# Nanobody design against a Paramecium PH domain-containing protein

The target is a PH domain-containing protein from Paramecium.

Target sequence: MDTHKYVKAGEVFVKHHKFGVEKIRLVYIIDDILYWTKPEDFNKQKPKGKIKLEDILQIENGLKKAKKIKDLERASNCFSIITKERTLELEASNIQIKNLWTNIINNILKKYSTPQQ

Starting nanobody, numbered sequentially along the chain: QVQLVESGGALVQPGGSLRLSCAASGFTVRNAFMRWYRQAPGKEREWVAAISGGDDSMTYEDSVKGRFTISRDDARNTVYLQMNSLKPEDTAVYYCAALPLTLLKRSTRRGLKEHWGQGTQVTVSS

In silico complex, binder last:
């Protein structure tokens, strides 16, 4: 399935920080580690941070800690990746990309959770 | 000024092929995240295919894998969607969309702003 190649190449998101700070990041997944880097870092030489997918507790709609977005369309494109150590808060360019990435990540997370009956 | 112009939509019989083109101006397709979407009457728009900037990695929605191929021609500044083995359920208006990297720095206060073409109609009917 080409999903591995797609998430390895990555997509652009807005990464939300405290106090309304917004940064544009290239987000990608290699070997079950989610990275983010500057959007121009195509060679992925200097990632700014990472999260192991196995450390993710849950993915929730919307922003958890960052300033709320008043634009309803933008707000619907947001999701939070929650771990014990941090919460990564992302905004996709549209709802289709948000749903695509949350679905891909949730499917990967199934291998770290209780087996299906 | 950013502009995307789709072309190549037509009426075809099931099993037929079409190639859609998306000609871009105002940015370089190599330095953009380029995507195809489609919208059938009465349905929500859905993502179809994407080609990433820089490394030409491609991905497809499950129902079109093996039948559709996205590609990029840097010299013509154009993205293509080759559609083979067309089915009636592929009937839709197809849209090209772009997220140019050079324009991203300007849009953070308003979110990521995709640029869209006006669409091209594909109809698959016996």
């Amino acid at each position: 399935m080409d999903t591995h190649k797609y998430v390895k190449a990555g997509e652009v998101f807005v990464k939300h920080h405290k106090f309304g700070v917004e940064k544009i990041r290239l987000v990608y997944i290699i070997d079950d580690i989610l990275y983010w880097t500057k959007p121009e870092d195509f060679n992925k030489q200097k990632p700014k941070g990472k999260i192991k997918l196995e450390d993710i507790l849950q993915i929730e709609n919307g922003l958890k800690k960052a300033k709320k977005i008043k634009d309803l369309e933008r707000a619907s494109n947001c999701f939070s990746i929650i771990t014990k150590e941090r919460t990564l808060e992302l905004e996709a360019s549209n709802i289709q990309i948000k749903n695509l990435w949350t679905n891909i990540i949730n499917n990967i997370l199934k291998k770290y959770s209780t087996p299906q009956q | 000024q950013v502009q995307l112009v789709e072309s190549g939509g037509a009426l075809v019989q099931p099993g037929g092929s079409l190639r859609l083109s998306c000609a871009a101006s105002g940015f370089t397709v190599r330095n953009a995240f380029m995507r195809w979407y489609r919208q059938a009457p009465g349905k929500e728009r859905e993502w179809v295919a994407a080609i990433s900037g820089g490394d030409d990695s491609m991905t497809y929605e499950d129902s079109v894998k093996g039948r559709f191929t996205i590609s990029r021609d840097d010299a013509r500044n154009t993205v293509y969607l080759q559609m083979n083995s067309l089915k009636p359920e592929d009937t839709a208006v197809y849209y090209c969309a772009a997220l140019p990297l050079t324009l991203l720095k300007r849009s953070t206060r308003r979110g990521l702003k995709e640029h869209w073409g006006q669409g091209t109609q594909v109809t698959v009917s016996s």

All structures and binding effects described here are computed predictions, not experimental measurements.

## 1. F33K/T108K/G111S

The modeled complex suggests that F33K/T108K/G111S greatly loosens binding relative to the starting nanobody, which remains our baseline. Binder Phe33 in CDR1 normally lies against target Glu11, Val12 and Leu26. In CDR3, Thr108 meets target Ile24, and Gly111 grazes target Arg74 and Glu91. The mutant cannot be placed reliably. Lysines may suit these largely nonpolar contacts poorly, but no single substitution can be blamed.

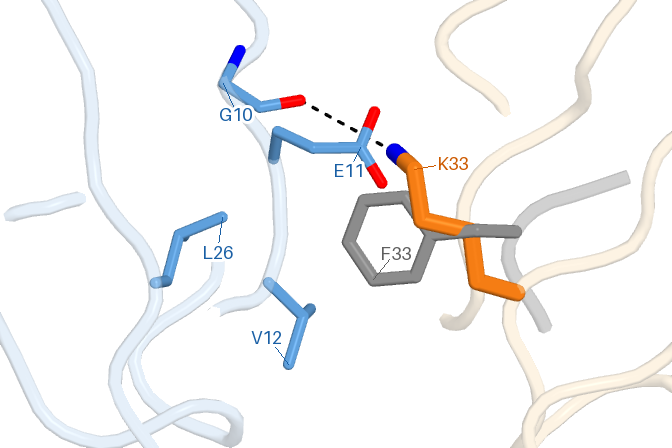
F33K, with the old side chain gray, the new one orange, and target Gly10, Glu11, Val12 and Leu26 blue. Dashes in these pictures mark polar contacts in a single prediction; only those that persist from model to model count as bonds in the text.

## 2. R109W/R110Q

The model suggests that R109W/R110Q leaves affinity lower than before, so the baseline stands. Both CDR3 arginines originally reach target Arg74: Arg109 through a backbone hydrogen bond, Arg110 only marginally. Removing positive charges near an arginine might seem helpful, and without a dependable mutant structure the loss goes unexplained.

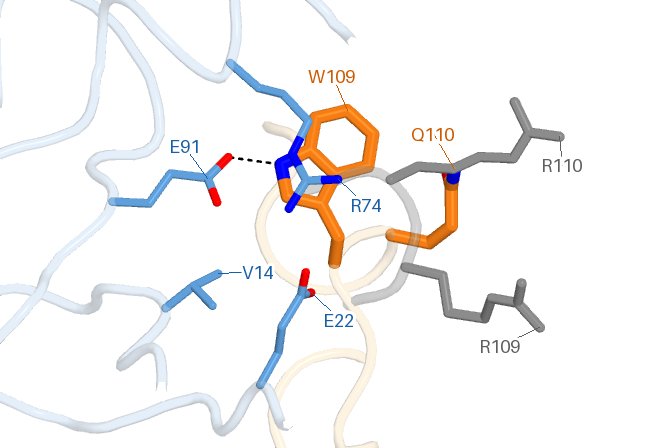
R109W/R110Q with target Val14, Glu22, Arg74 and Glu91.

## 3. M58T/T108L

Carrying M58T/T108L, the binder is predicted to bind much like the baseline, and neither substitution is kept. Leu108 extends threonine's contact with target Ile24 to Val14 and Glu22, while CDR2 position 58 loses a faint contact with target Asp2. Broader packing need not improve a design.

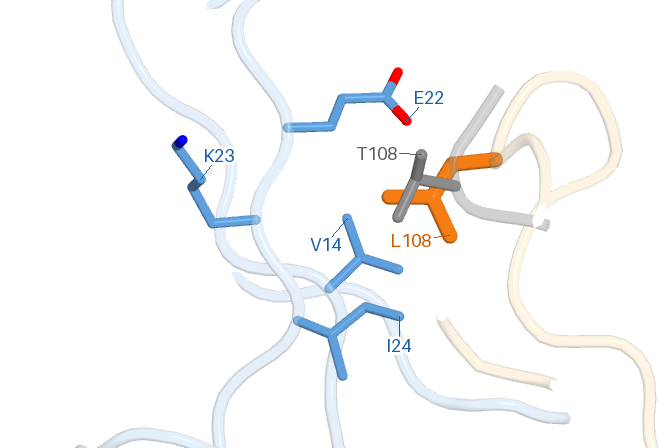
T108L with target Val14, Glu22, Lys23 and Ile24.

## 4. S57D/L99D/L101V

The S57D/L99D/L101V mutant is expected to lose a great deal of affinity and is discarded. In the baseline, CDR3 Leu101 rests on target Phe42, binder Leu99 skims target Val12 and Ser93, and binder Ser57 skims target Lys5 and Ala9. The mutant's binding mode is uncertain. Burying a charge at 99 or shortening the side chain at 101 could each be costly.

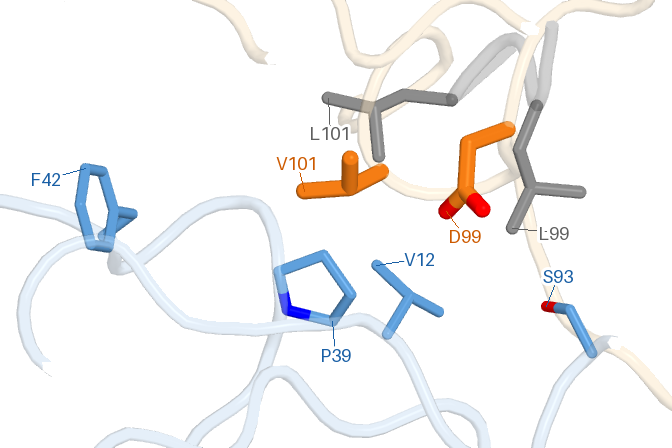
L101V and L99D with target Val12, Pro39, Phe42 and Ser93.

## 5. G54N/T102S/R106K

The G54N/T102S/R106K change is roughly neutral for predicted binding and is not retained. In CDR2, Asn54 settles against target Phe42, which glycine only grazes. In CDR3, position 102 makes no lasting contact either way, and Lys106 just reaches target Lys23 and Ile24. These positions appear peripheral.

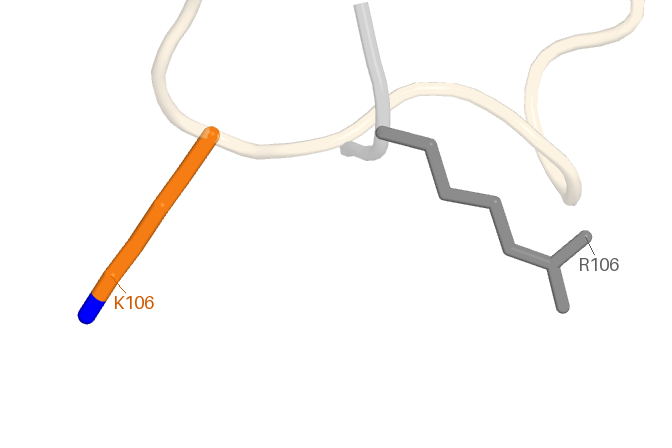
R106K, with the old binder laid onto the new pose and no target residue near enough to draw.

## 6. G53A/M58R/T108L

The modeled complex suggests that G53A/M58R/T108L leaves binding essentially unchanged, so the baseline stays. CDR2 Ala53 adds a methyl group against target Phe42, and binder Arg58 gives up methionine's light touch on target Asp2. Binder Leu108 trades packing on target Ile24 for a glancing contact with Glu22. Small gains and losses may cancel.

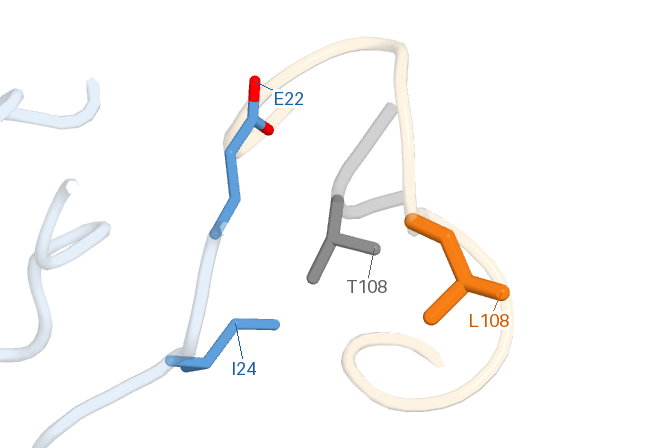
T108L with target Glu22 and Ile24.

## 7. R35S/G53P/S107N

The model suggests that R35S/G53P/S107N leaves affinity higher than before, and this mutant becomes the baseline. Serine forfeits everything CDR1 Arg35 does at the interface: a salt bridge to target Glu11, a hydrogen bond to Ser93 and packing on Ile97. Binder Arg109 also loses its backbone hydrogen bond to target Arg74.

In exchange, binder Pro53 sits against target Phe42, and binder Glu114 gains a hydrogen bond to target Ser93. Binder position 107 stays unengaged. Proline may stiffen CDR2 while offering the aromatic ring a nonpolar surface, although its contribution is not isolated.

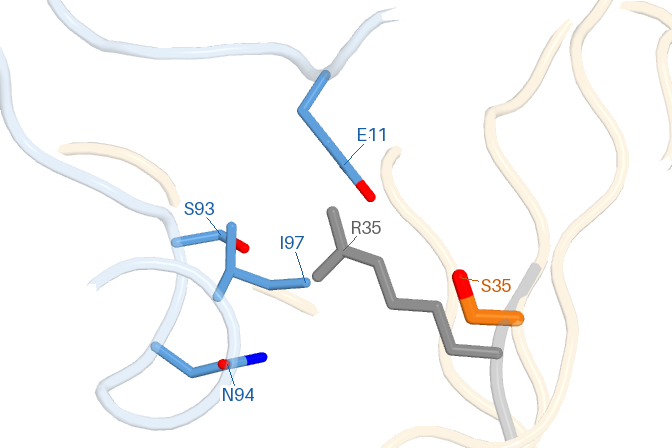
R35S with target Glu11, Ser93, Asn94 and Ile97.

## 8. P53Y/M58Y/L112T

Carrying P53Y/M58Y/L112T, the binder is predicted to bind far worse than the baseline, which is kept. Before substitution, binder Pro53 meets target Phe42, binder Met58 has a backbone hydrogen bond to target Lys5, and CDR3 Leu112 nestles among target Val12, Phe13, Val14, Ile24 and Ser93. No trustworthy complex emerges. Small, polar threonine probably covers that hydrophobic patch poorly, though either tyrosine could also interfere.

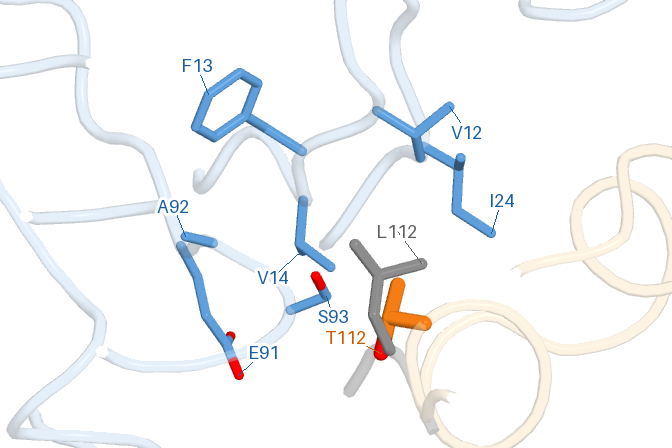
L112T with target Val12, Phe13, Val14, Ile24, Glu91, Ala92 and Ser93.

## 9. L104H/T108V

The L104H/T108V mutant is expected to lose affinity and is set aside. In CDR3, His104 preserves leucine's contact with target Ile24, and Val108 engages that residue more fully than threonine. The contacts alone do not explain the decline; perhaps polar histidine is a poorer partner for an aliphatic surface.

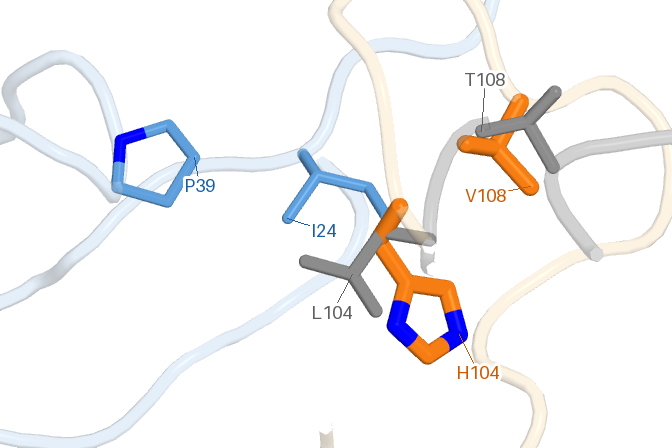
L104H/T108V with target Ile24 and Pro39.

## 10. M58T/T108L/R109K

The M58T/T108L/R109K change hurts predicted binding and is dropped. Binder Leu108 improves packing on target Ile24, and Lys109, replacing a now unengaged arginine, brushes target Glu22 and Arg74. However, binder position 58 loses its backbone hydrogen bond to target Lys5. M58T/T108L is neutral in mutant 3, whose baseline lacks that bond, so either the lost bond or R109K may be responsible.

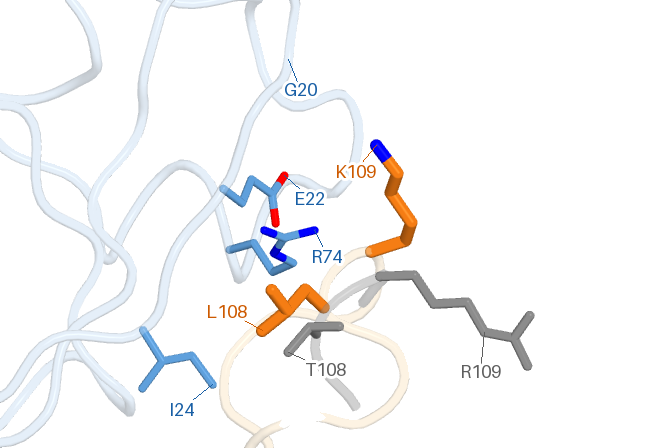
T108L and R109K with target Gly20, Glu22, Ile24 and Arg74.

## 11. L104Y/E114L

The modeled complex suggests that L104Y/E114L loosens binding sharply, and the baseline holds. Binder Leu104 ordinarily contacts target Ile24, while CDR3 Glu114 packs against and hydrogen-bonds to target Ser93 and Asn94. The mutant has no reliable placement. A leucine side chain cannot supply those hydrogen bonds, and tyrosine at 104 may add its own penalty.

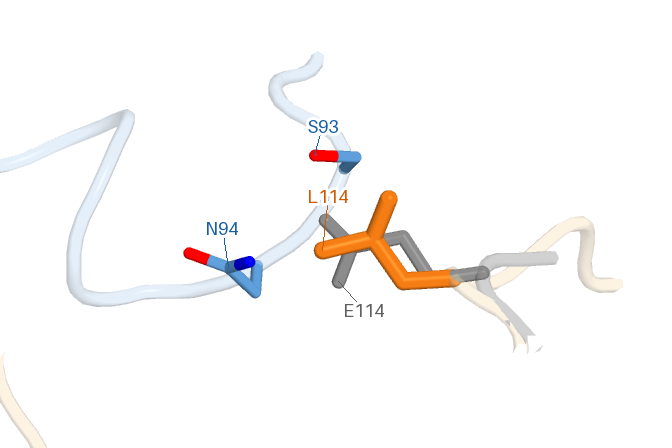
E114L with target Ser93 and Asn94, the mutant laid onto the earlier design's pose.

## 12. D55G/M58N

The model suggests that D55G/M58N raises affinity, and both CDR2 substitutions enter the baseline. Gly55 sheds aspartate's slight contact with target Phe42, while Asn58 keeps the backbone hydrogen bond to target Lys5. Elsewhere, binder Arg109 regains its backbone bond to target Arg74, and binder Leu112 loses packing on target Val14. The contacts offer no clear cause, though removing a charge beside an aromatic ring might help.

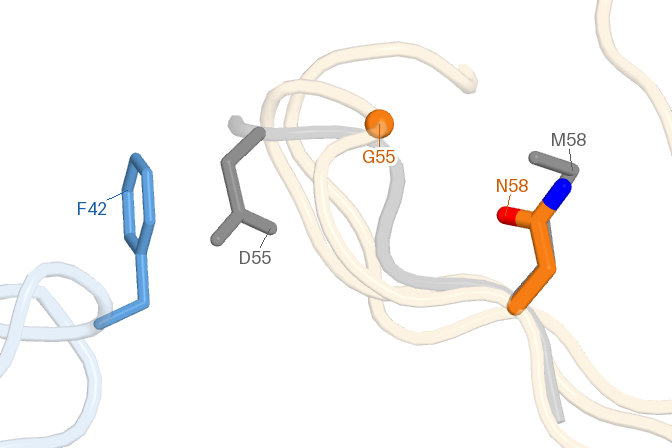
M58N and D55G with target Phe42.

## 13. S52N/L103E/T108L

Carrying S52N/L103E/T108L, the binder is predicted to bind better than the baseline and replaces it. Unlike the shorter serine, CDR2 Asn52 hydrogen-bonds to the backbone of target Ala9 and Gly10. Binder position 108 moves from grazing target Glu22 to packing on Ile24, while binder position 103 remains out of steady contact. Binder Lys105 picks up target Glu40, and binder Arg109 again loses its bond to target Arg74.

Because earlier mutants containing T108L bring no gain, Asn52 is a plausible contributor, but the backgrounds differ and it is not tested alone.

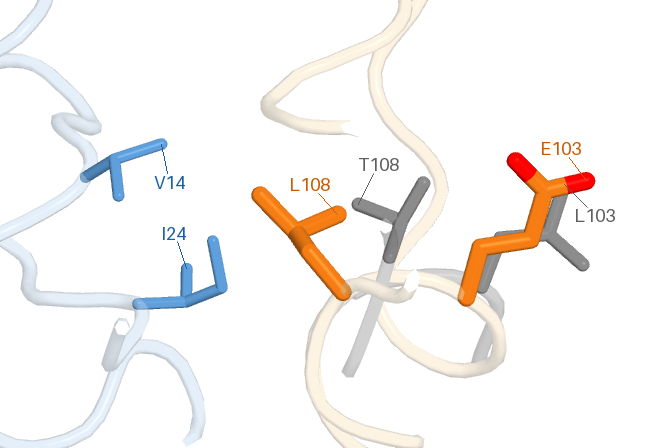
T108L and L103E with target Val14 and Ile24.

## 14. F33Y/N107I/G111D

The F33Y/N107I/G111D mutant is expected to lose affinity heavily and is not adopted. In the baseline, binder Phe33 covers target Val12 and Leu26, and binder Asn107 skirts target Glu22, Lys23 and Ile24. Binder Gly111 lies near target Val14, Glu22, Arg74 and Glu91. Lacking a credible mutant complex, we can only infer that aspartate crowds this spot and repels the glutamates, or that tyrosine's hydroxyl disturbs nonpolar packing.

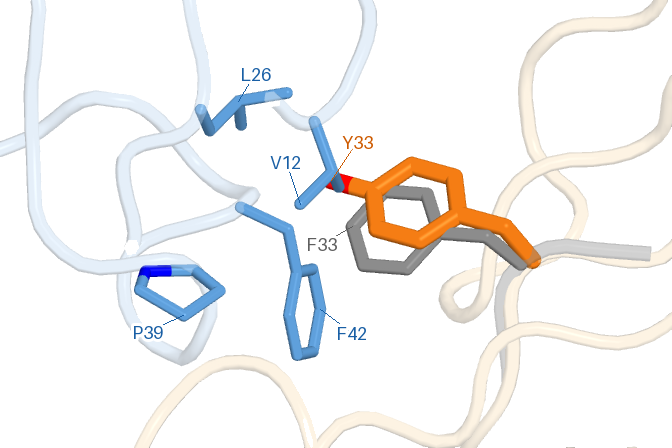
F33Y with target Val12, Leu26, Pro39 and Phe42, the mutant laid onto the earlier design's pose.

## 15. L101M/K105Y/L112I

The L101M/K105Y/L112I change weakens predicted binding, leaving the baseline in place. Binder Met101 adds target Glu40 to leucine's contacts with Pro39 and Phe42. Binder Tyr105 keeps contact with target Glu40, hydrogen-bonds to it, and reaches Ile24 and Pro39. Binder Arg109 recovers its backbone bond to target Arg74. Against these additions, binder Ile112 loses target Ile24, suggesting that leucine's shape matters more than extra contacts nearby.

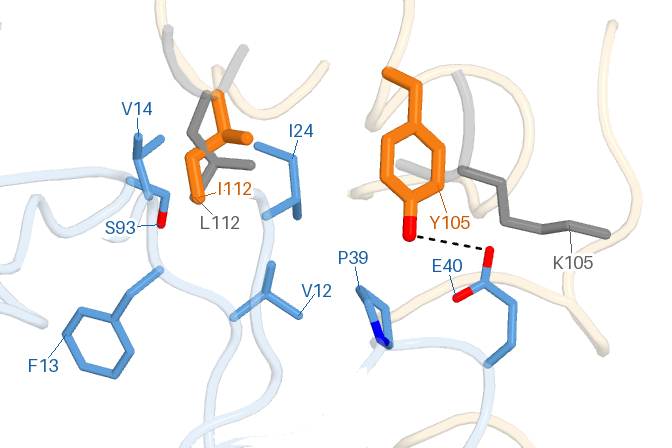
L112I and K105Y with target Val12, Phe13, Val14, Ile24, Pro39, Glu40 and Ser93.

## 16. L104Y/K105R

The modeled complex suggests that L104Y/K105R greatly loosens binding, so neither substitution is kept. Binder Tyr104 touches target Val12, Ile24 and Pro39, just as leucine does, while binder Arg105 loses lysine's contact with target Glu40. That hardly accounts for so large a decline. Every mutant replacing Leu104 fares worse, hinting that polar rings fit poorly there, though each carries another substitution.

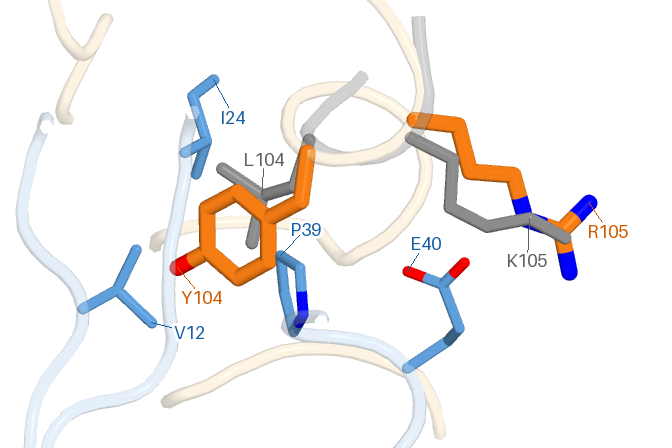
L104Y/K105R with target Val12, Ile24, Pro39 and Glu40.

## What this target wants from a binder

The best design is mutant 13, which accumulates R35S/S52N/G53P/D55G/M58N/L103E/S107N/T108L. It is predicted to bind far better than the starting nanobody, with a confidently modeled interface.

Final sequence: QVQLVESGGALVQPGGSLRLSCAASGFTVRNAFMSWYRQAPGKEREWVAAINPGGDSNTYEDSVKGRFTISRDDARNTVYLQMNSLKPEDTAVYYCAALPLTELKRNLRRGLKEHWGQGTQVTVSS

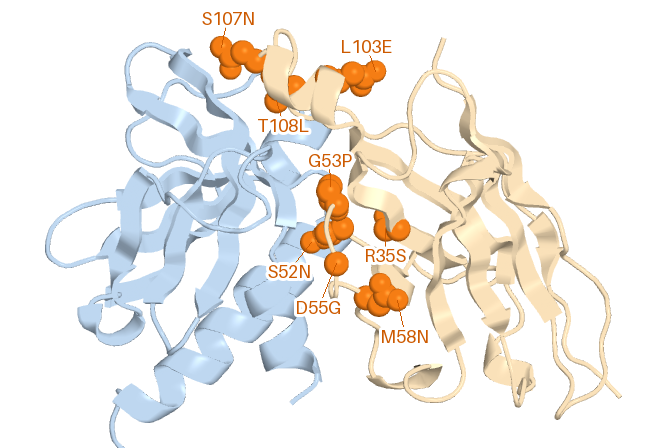
The final complex, with the target pale blue, the binder pale orange and side chains that differ from the start as orange spheres.

The predictions favor nonpolar coverage of the target's strand residues Val12, Phe13, Val14, Ile24 and Leu26, supplied by binder Phe33 and leucines at 104, 108 and 112. Alongside, binder Pro53 and Leu101 cover target loop residue Phe42, and framework Trp47 lies against the target's helical Tyr6, Ile97 and Leu100.

Around this core, they favor hydrogen-bonding partners: binder Asn52 for the backbone of target Ala9 and Gly10, binder Glu114 for target Ser93 and Asn94, and a backbone bond between binder position 58 and target Lys5. Framework Tyr37 and Arg45, neither varied here, bond to target Asn94 and Gln96 respectively. The salt bridge to target Glu11 appears dispensable.

Since the substitutions come in groups, the cautions are tentative. The predictions disfavor binders that put charged or polar groups at 33, 99, 104 or 112, reshape Leu101 or Leu112, enlarge Gly111, or make Glu114 nonpolar.